# Fitting a nanobody to a bacterial sulfurtransferase

How can a binder grip a surface that mixes charge with grease? This site on a bacterial rhodanese-related sulfurtransferase sets acidic and basic side chains beside leucine, tryptophan and cysteine, mostly on strands. Covering nonpolar groups is favorable, but stripping water from charges has a cost.

Target sequence: MVGSAIGRLEVWYAAECNGEWEHTYGIVIETLDNPGWRLRVDLAETTLRDVAFTAVNRETSPQDWIDCRVKDGSFQGCGGAGNLEEIITIFLGWAESYRGK

Starting nanobody: QVQLQESGGGLVQAGGSLRLSCAASGSFDILDPMGWYRQAPGKEREQVAGIFLRTFTDYADSVKGRFTISRDNDTVYLQMNSLKPEDTAVYYCAARDIYSKRRDGGMDYWGQGTQVTVSS

Predicted starting complex, target first:
Amino acid sequence: MVGSAIGRLEVWYAAECNGEWEHTYGIVIETLDNPGWRLRVDLAETTLRDVAFTAVNRETSPQDWIDCRVKDGSFQGCGGAGNLEEIITIFLGWAESYRGK
Amino acid sequence: QVQLQESGGGLVQAGGSLRLSCAASGSFDILDPMGWYRQAPGKEREQVAGIFLRTFTDYADSVKGRFTISRDNDTVYLQMNSLKPEDTAVYYCAARDIYSKRRDGGMDYWGQGTQVTVSS
């Protein structure tokens, strides 16, 4: 209930909203043609900007795969059609470890 | 715009080997899948090999066991072993943009081709 992947993502996003960041940066979730999902989270001006992320790659089948990395100033997670929650969870596991407080 | 540049073609005797390379450059986000096609004179262009991500490969029956496709990021390779005269063709690299709007599922970008000639 509390702690669903979507709920946790909402909390992270709301905490980054400071009257300035959200007007330039943000989060994109979109479908891929292959098929699948992509999560892109802008990291500029966040505490994650310079934090190392160890790329996560898993290729179980064409329908069940993960490729998450930090590239060009953003977290970029991709995966198969059933992997959206896993992508979000990978991001949050990293982000919550370094959010501080 | 995306440019695909093939290299590695040439003249080889039957039974020989060649390794083709294709590098992508330009303005693109993610190219996946990528693949190799060929067209012999007077014939339709046909898929030779395709690759999705790094490990999901597919091959035309005529080349299975002799050709191996592989990929390193935005560069795709075709190792061609045990070449036969019927492998003579222009070989094209092709790629699909992950945000492609093609409804036919076809490739968005094509290289200019590299000639492979296998003499008997």
């Amino acid at each position: 209930m509390v702690g669903s992947a979507i709920g946790r993502l909402e909390v992270w996003y709301a905490a980054e909203c400071n009257g300035e960041w959200e007007h330039t940066y943000g989060i994109v979730i979109e479908t891929l043609d292959n098929p699948g999902w992509r999560l892109r989270v802008d990291l500029a001006e966040t505490t994650l900007r310079d934090v190392a992320f160890t790329a996560v790659n898993r290729e179980t089948s064409p329908q069940d795969w993960i490729d998450c990395r930090v590239k060009d100033g953003s977290f970029q997670g991709c995966g198969g059609a059933g992997n959206l929650e896993e992508i979000i969870t990978i991001f949050l596991g990293w982000a919550e470890s370094y959010r501080g407080k | 715009q995306v440019q695909l540049q093939e290299s590695g073609g040439g003249l080889v005797q039957a039974g020989g080997s060649l390794r083709l390379s294709c590098a992508a450059s330009g303005s693109f986000d993610i190219l996946d899948p990528m693949g190799w096609y060929r067209q012999a004179p007077g014939k339709e262009r046909e898929q030779v090999a395709g690759i999705f991500l790094r490990t999901f490969t597919d091959y035309a029956d005529s080349v299975k066991g002799r050709f191996t496709i592989s990929r390193d990021n935005d560069t795709v390779y075709l190792q061609m072993n045990s070449l036969k005269p019927e492998d003579t063709a222009v070989y094209y690299c092709a790629a699909r943009d992950i945000y492609s709007k093609r409804r036919d599922g076809g490739m968005d970008y094509w290289g200019q081709g590299t000639q492979v000639t296998v003499s008997s």

All structures and outcomes here come from comparing computed models, not from measurement. Numbering is sequential along each chain rather than by antibody convention. Edits fall in the binder's three loops, CDR1 to CDR3, and residues are the binder's unless assigned to the target.

## Variant 1: D to Y at position 32

D32 lies in CDR1 of a starting design that cannot be reliably placed on the target. The edit's predicted effect on binding is strongly positive, making this the running best. Y32 has no steady target contact, so any explanation, such as reshaping the loop, is conjecture.

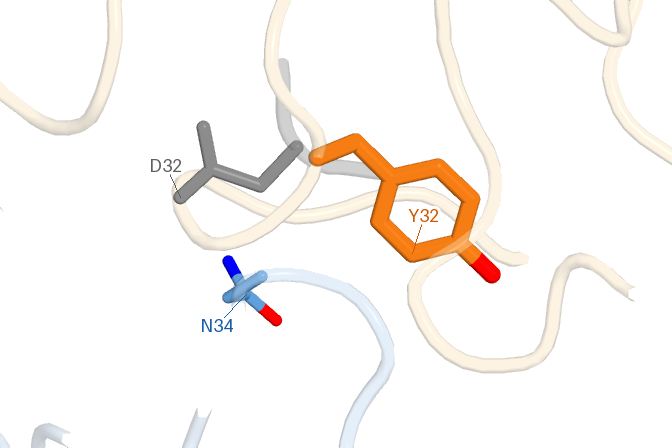
D to Y at position 32, with the old side chain gray, the new one orange and target N34 blue. Here and below, any dashes link polar atoms that lie close in one sampled model; the text follows the consensus of the predictions, so the two can differ.

## Variant 2: P to A at position 33, T to M at 55, F to W at 56, Y to G at 99

P33 grazes target N34, T55 hydrogen-bonds to target E59, and F56 covers target E59 through P62. Y99 contacts target L32 and hydrogen-bonds to target E30 and R38. With these edits, predicted binding is far worse. No reliable pose remains, and no single edit can be blamed.

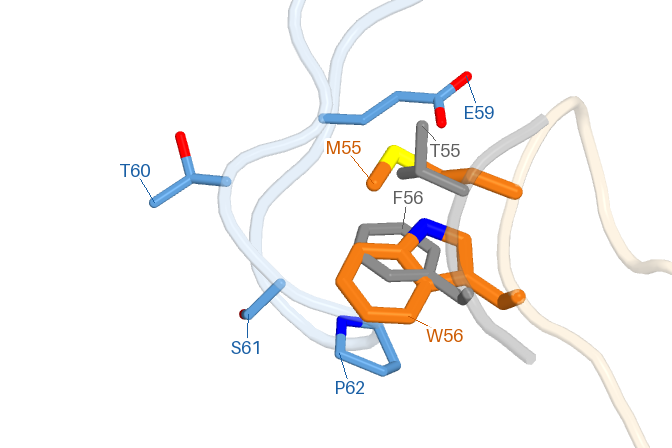
F to W at position 56 and T to M at 55, with target E59 through P62.

## Variant 3: F to R at position 52, F to G at 56

In CDR2, F52 rests against target N34 and W65, and F56 against target E59 through P62. The pair of edits is predicted to weaken binding greatly. The binder's placement becomes uncertain, plausibly because two packing rings disappear together.

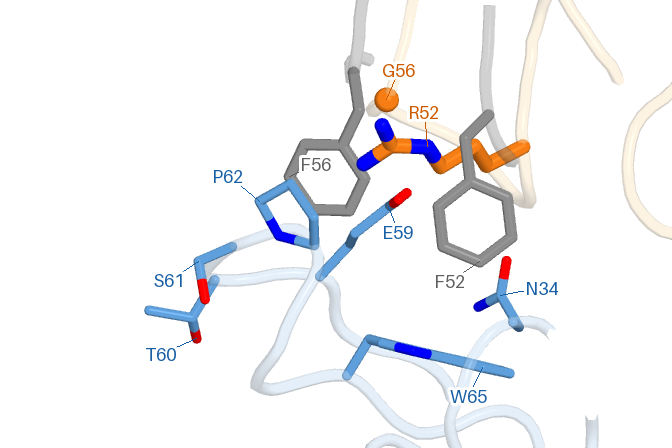
F to R at position 52 and F to G at 56, with target N34, E59, P62 and W65.

## Variant 4: P to L at position 33, Y to F at 99

P33 brushes target N34, while Y99 hydrogen-bonds to target E30 and R38. Carrying these edits, the binder is expected to attach far less firmly. L33 has no steady contact, F99 meets target L32 and R38 without hydrogen bonds, and L31 loses its hold on target N34, W65 and C78. Removing proline may unsettle CDR1, though neither edit is isolated.

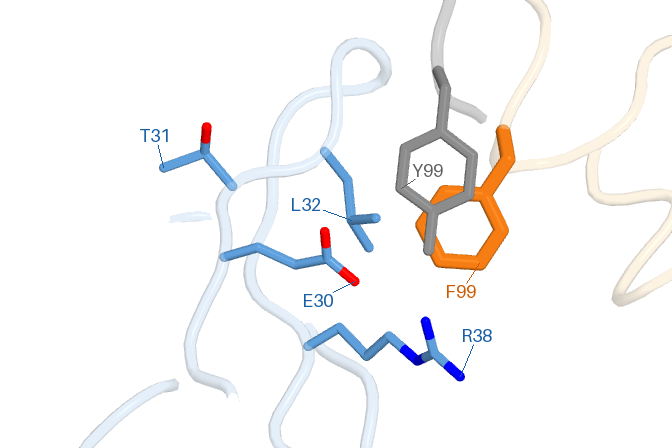
Y to F at position 99, with target E30, L32 and R38.

## Variant 5: L to A at position 53

L53 in CDR2 nestles against target E59 and W65. The edit's computed effect on binding is strongly negative. A53 only skims target E59, suggesting that a methyl group cannot fill the space beside the tryptophan.

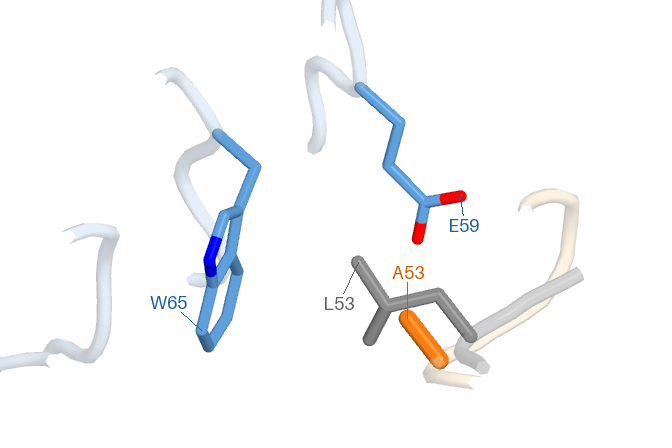
L to A at position 53, with target E59 and W65.

## Variant 6: D to N at position 29, L to F at 31, F to Y at 52, R to Y at 96

D29 grazes target K71, L31 and F52 both engage target N34 and W65, and R96 forms a salt bridge with target D33. The modelled variant binds far worse. N29 has no steady contact, F31 shifts to target D67, and Y52 and Y96 hydrogen-bond to target N34 and D33, respectively. These bonds may not repay the lost charge pair and leucine packing.

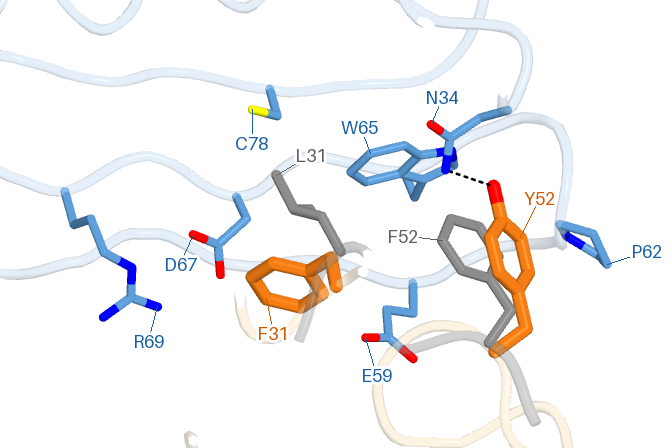
L to F at position 31 and F to Y at 52, with target N34, W65 and D67.

## Variant 7: F to L at position 52

F52 lies against target N34 and W65. Leucine is predicted to weaken binding. It makes no lasting contact, so a flat ring probably reaches this surface better than a branched chain.

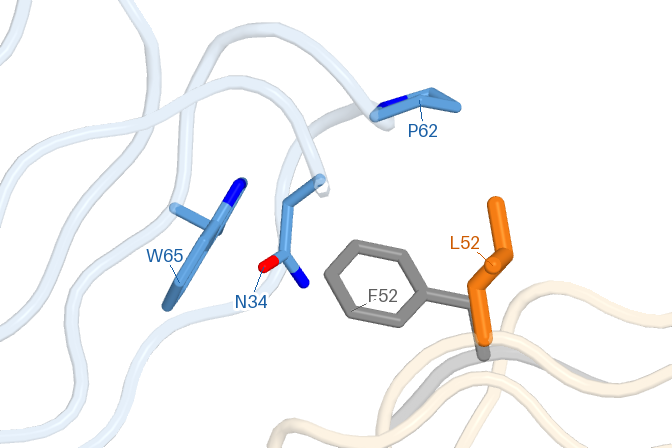
F to L at position 52, with target N34, P62 and W65.

## Variant 8: R to Y at position 54, T to N at 55, F to W at 56, R to N at 96

R54 forms salt bridges with target E59 and D67, and R96 with target D33. T55 and F56 also contact target E59. The edited binder is expected to attach much less firmly. It has no dependable pose, perhaps reflecting the combined disturbance of charge pairing and CDR2 shape.

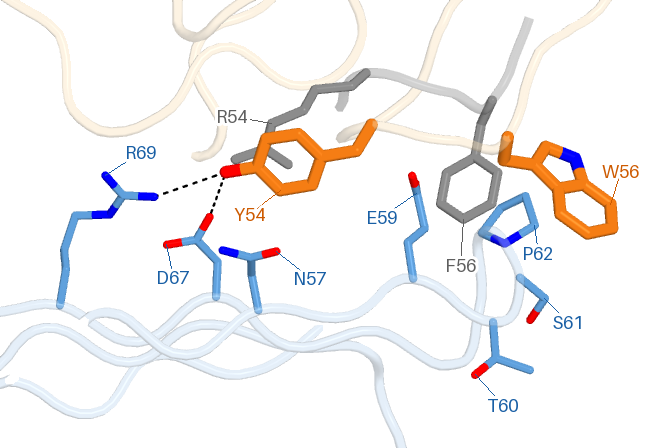
R to Y at position 54 and F to W at 56, with target E59, P62 and D67.

## Variant 9: I to V at position 98

I98 in CDR3 touches target L32 and shares a backbone-to-backbone hydrogen bond with target D33. The predicted effect is roughly neutral, and the edit is not kept. V98 preserves both contacts, so the extra methyl group appears dispensable.

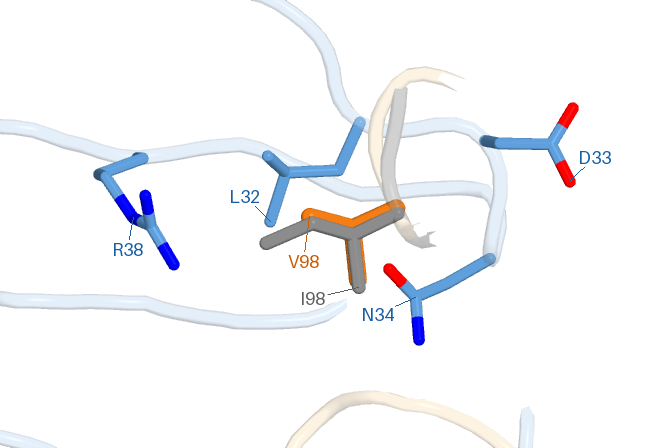
I to V at position 98, with target L32 and D33.

## Variant 10: L to Y at position 31, T to I at 55

L31 sits against target W65 and C78, and T55 hydrogen-bonds to target E59. With both replaced, predicted binding is far worse. Y31 keeps leucine's contacts and adds target L32, while I55 scarcely reaches target E59. Either the added bulk at 31 or the lost bonds at 55 could be responsible.

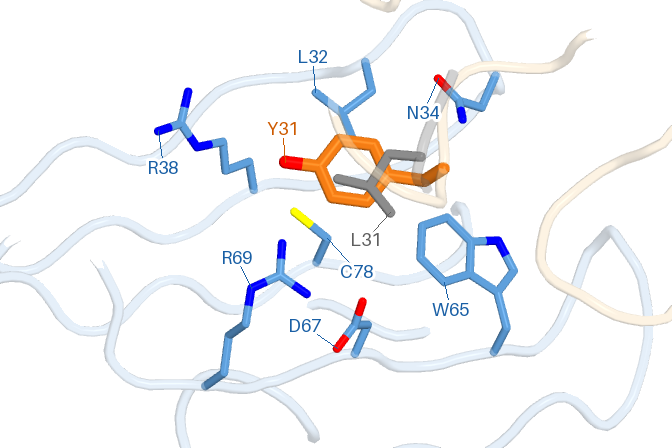
L to Y at position 31, with target L32, W65 and C78.

## Variant 11: F to H at position 52, D to S at 97

F52 contacts target N34 and W65, while D97 brushes target D33. The edits are predicted to leave binding about unchanged and are not retained. S97 stays peripheral, and H52 keeps the packing while adding a hydrogen bond to target N34, consistent with a preference for rings here.

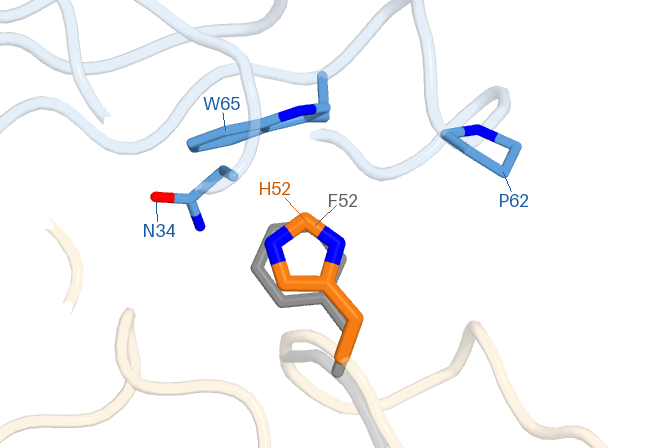
F to H at position 52, with target N34 and W65.

## Variant 12: R to T at position 54, S to R at 100

R54 pairs with target E59 and D67, and S100 rests on target D33. Carrying both edits, the binder is expected to attach more firmly and becomes the running best. T54 hydrogen-bonds to target E59, while R100 only grazes target D33. The salt bridges at 54 thus seem unnecessary, though neither edit earns sole credit. Elsewhere, contacts shift, with L31 trading target W65 for D67.

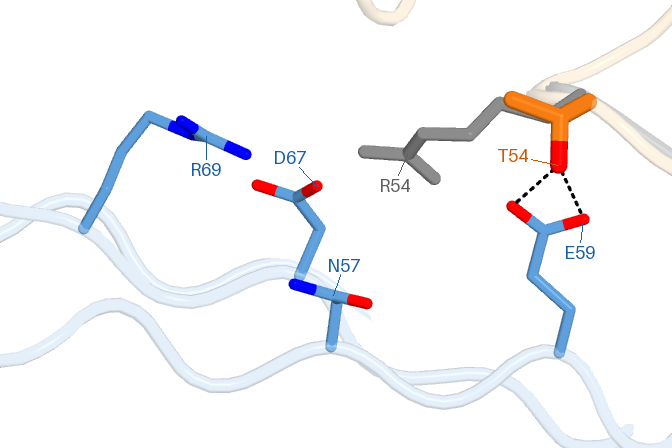
R to T at position 54, with target E59 and D67.

## Variant 13: L to I at position 31, F to P at 56, Y to F at 99, R to Y at 100

L31 now touches target D67 and C78, F56 covers target E59 through P62 and W65, Y99 meets target L32 and R38, and R100 skims target D33. The computed effect on binding is negative. I31, F99 and Y100 keep or extend their contacts, but P56 has no steady partner, making the lost ring the likeliest cause.

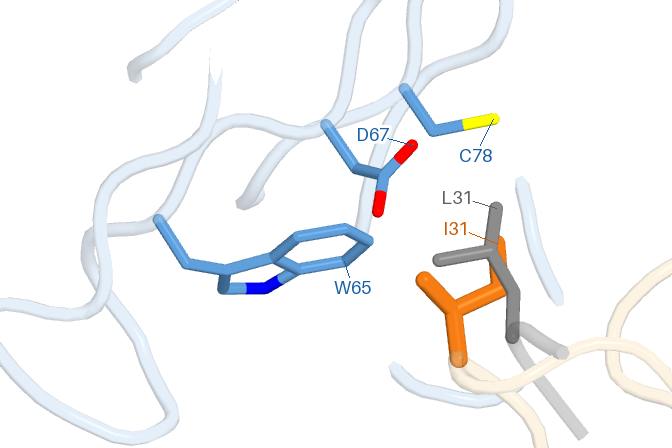
L to I at position 31, with target W65, D67 and C78.

## Variant 14: D to V at position 29, T to V at 55, I to P at 98, Y to F at 99

D29 forms a salt bridge with target K71, T55 bonds to target E59, I98 contacts target L32 through N34, and Y99 meets target L32 and R38. This variant binds better in the model and becomes the running best.

V29 loses the bridge, but V55 and P98 keep their backbone hydrogen bonds, and F99 keeps its packing. F28 gains target Q76, and L31 regains target N34 and W65. Proline may usefully stiffen CDR3, although the four contributions cannot be separated.

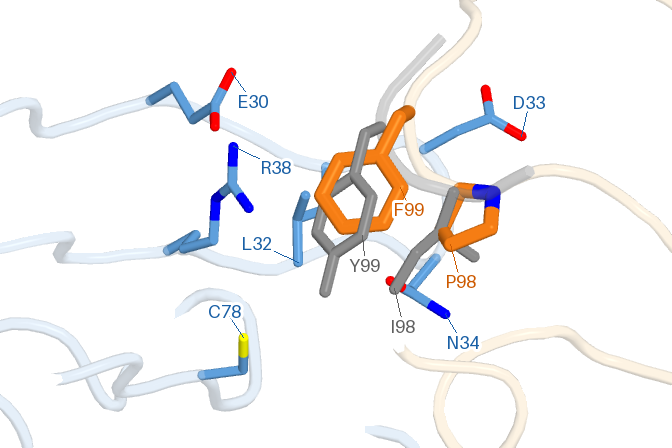
I to P at position 98 and Y to F at 99, with target L32, D33 and R38.

## Variant 15: I to V at position 30, L to I at 53

I30 lightly touches target D67, and L53 leans on target E59 and W65. These edits are predicted to weaken binding sharply. Both new residues keep those contacts, which leaves the large drop poorly explained, though T54 and K101 lose some packing. Branching nearer the backbone at 53 may distort the fit.

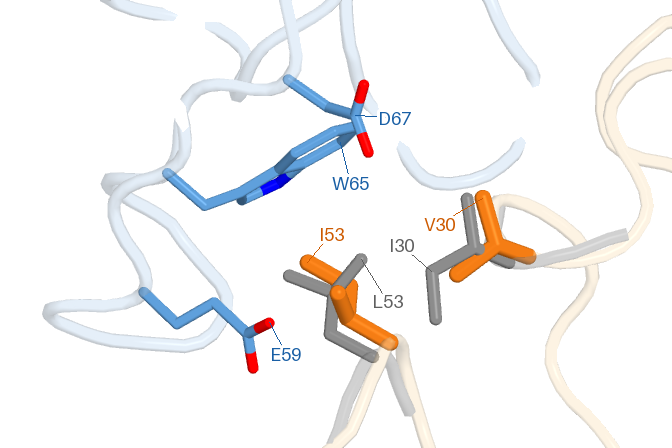
I to V at position 30 and L to I at 53, with target E59, W65 and D67.

## Variant 16: P to Y at position 33, L to V at 53

P33 grazes target N34, and L53 contacts target E59 and W65. With both changed, the binder is expected to hold far less firmly. V53 keeps its partners, Y33 has no steady one, and F28 and L31 lose contacts. This resembles variant 4 and suggests that P33 supports CDR1, though valine may also contribute.

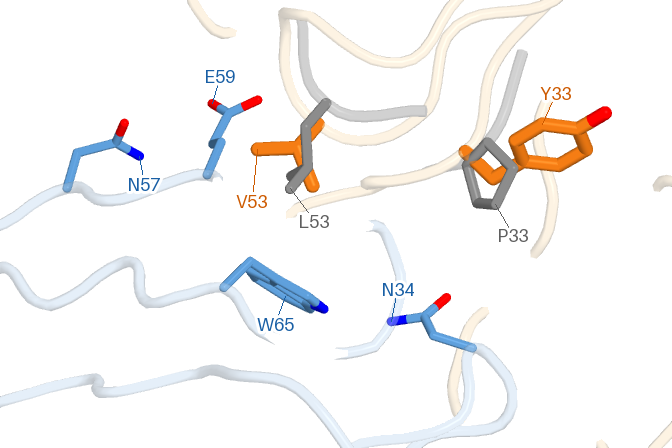
P to Y at position 33 and L to V at 53, with target N34, E59 and W65.

## Variant 17: T to P at position 54, P to S at 98

T54 hydrogen-bonds to target E59, and P98 to the backbone of target D33. The predicted effect on binding is negative. S98 keeps that bond and adds one to target N34, but P54 and V55 lack their bonds to target E59. Proline has no backbone NH to donate, which may explain the loss.

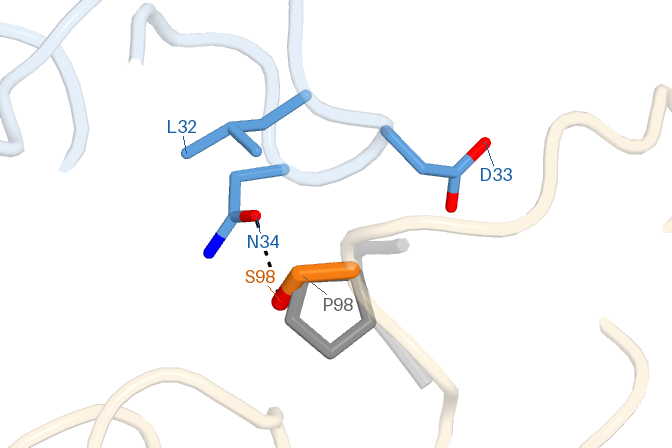
P to S at position 98, with target L32, D33 and N34.

## What this target wants

Variant 14 is the overall best, with a confidently modelled interface and far better predicted binding than the start. It combines the edits of variants 1, 12 and 14.

Final nanobody: QVQLQESGGGLVQAGGSLRLSCAASGSFVILYPMGWYRQAPGKEREQVAGIFLTVFTDYADSVKGRFTISRDNDTVYLQMNSLKPEDTAVYYCAARDPFRKRRDGGMDYWGQGTQVTVSS

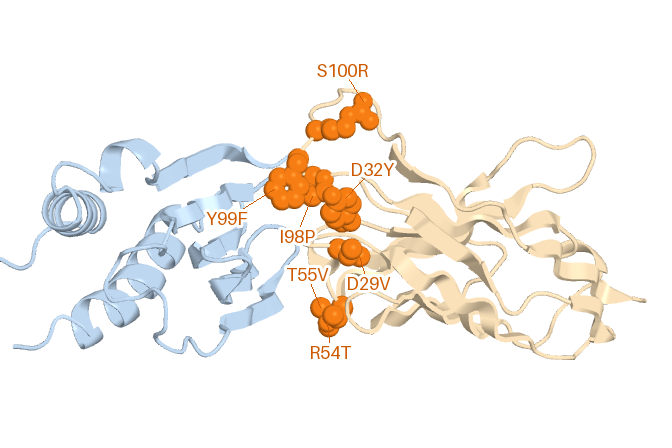
The final complex, with the target pale blue, the binder pale orange and side chains that differ from the start as orange spheres.

The predictions favor closely fitted packing around target W65, using leucine at binder positions 31 and 53 and a ring, F or H, at 52. They also favor F56 along target E59 through P62, and an aromatic residue at 99 over target L32 and R38.

The favored polar contacts rely heavily on backbone: T54 and V55 bond to target E59, and position 98 to target D33, which also pairs with positively charged R96. Tyrosine is preferred to aspartate at binder position 32 despite making no steady contact.

The predictions most directly discourage cutting L53 back to alanine or replacing the ring at 52 with leucine. Combined edits argue more tentatively against replacing P33, F56 or R96, enlarging L31, putting I or V at 53, or placing proline at 54.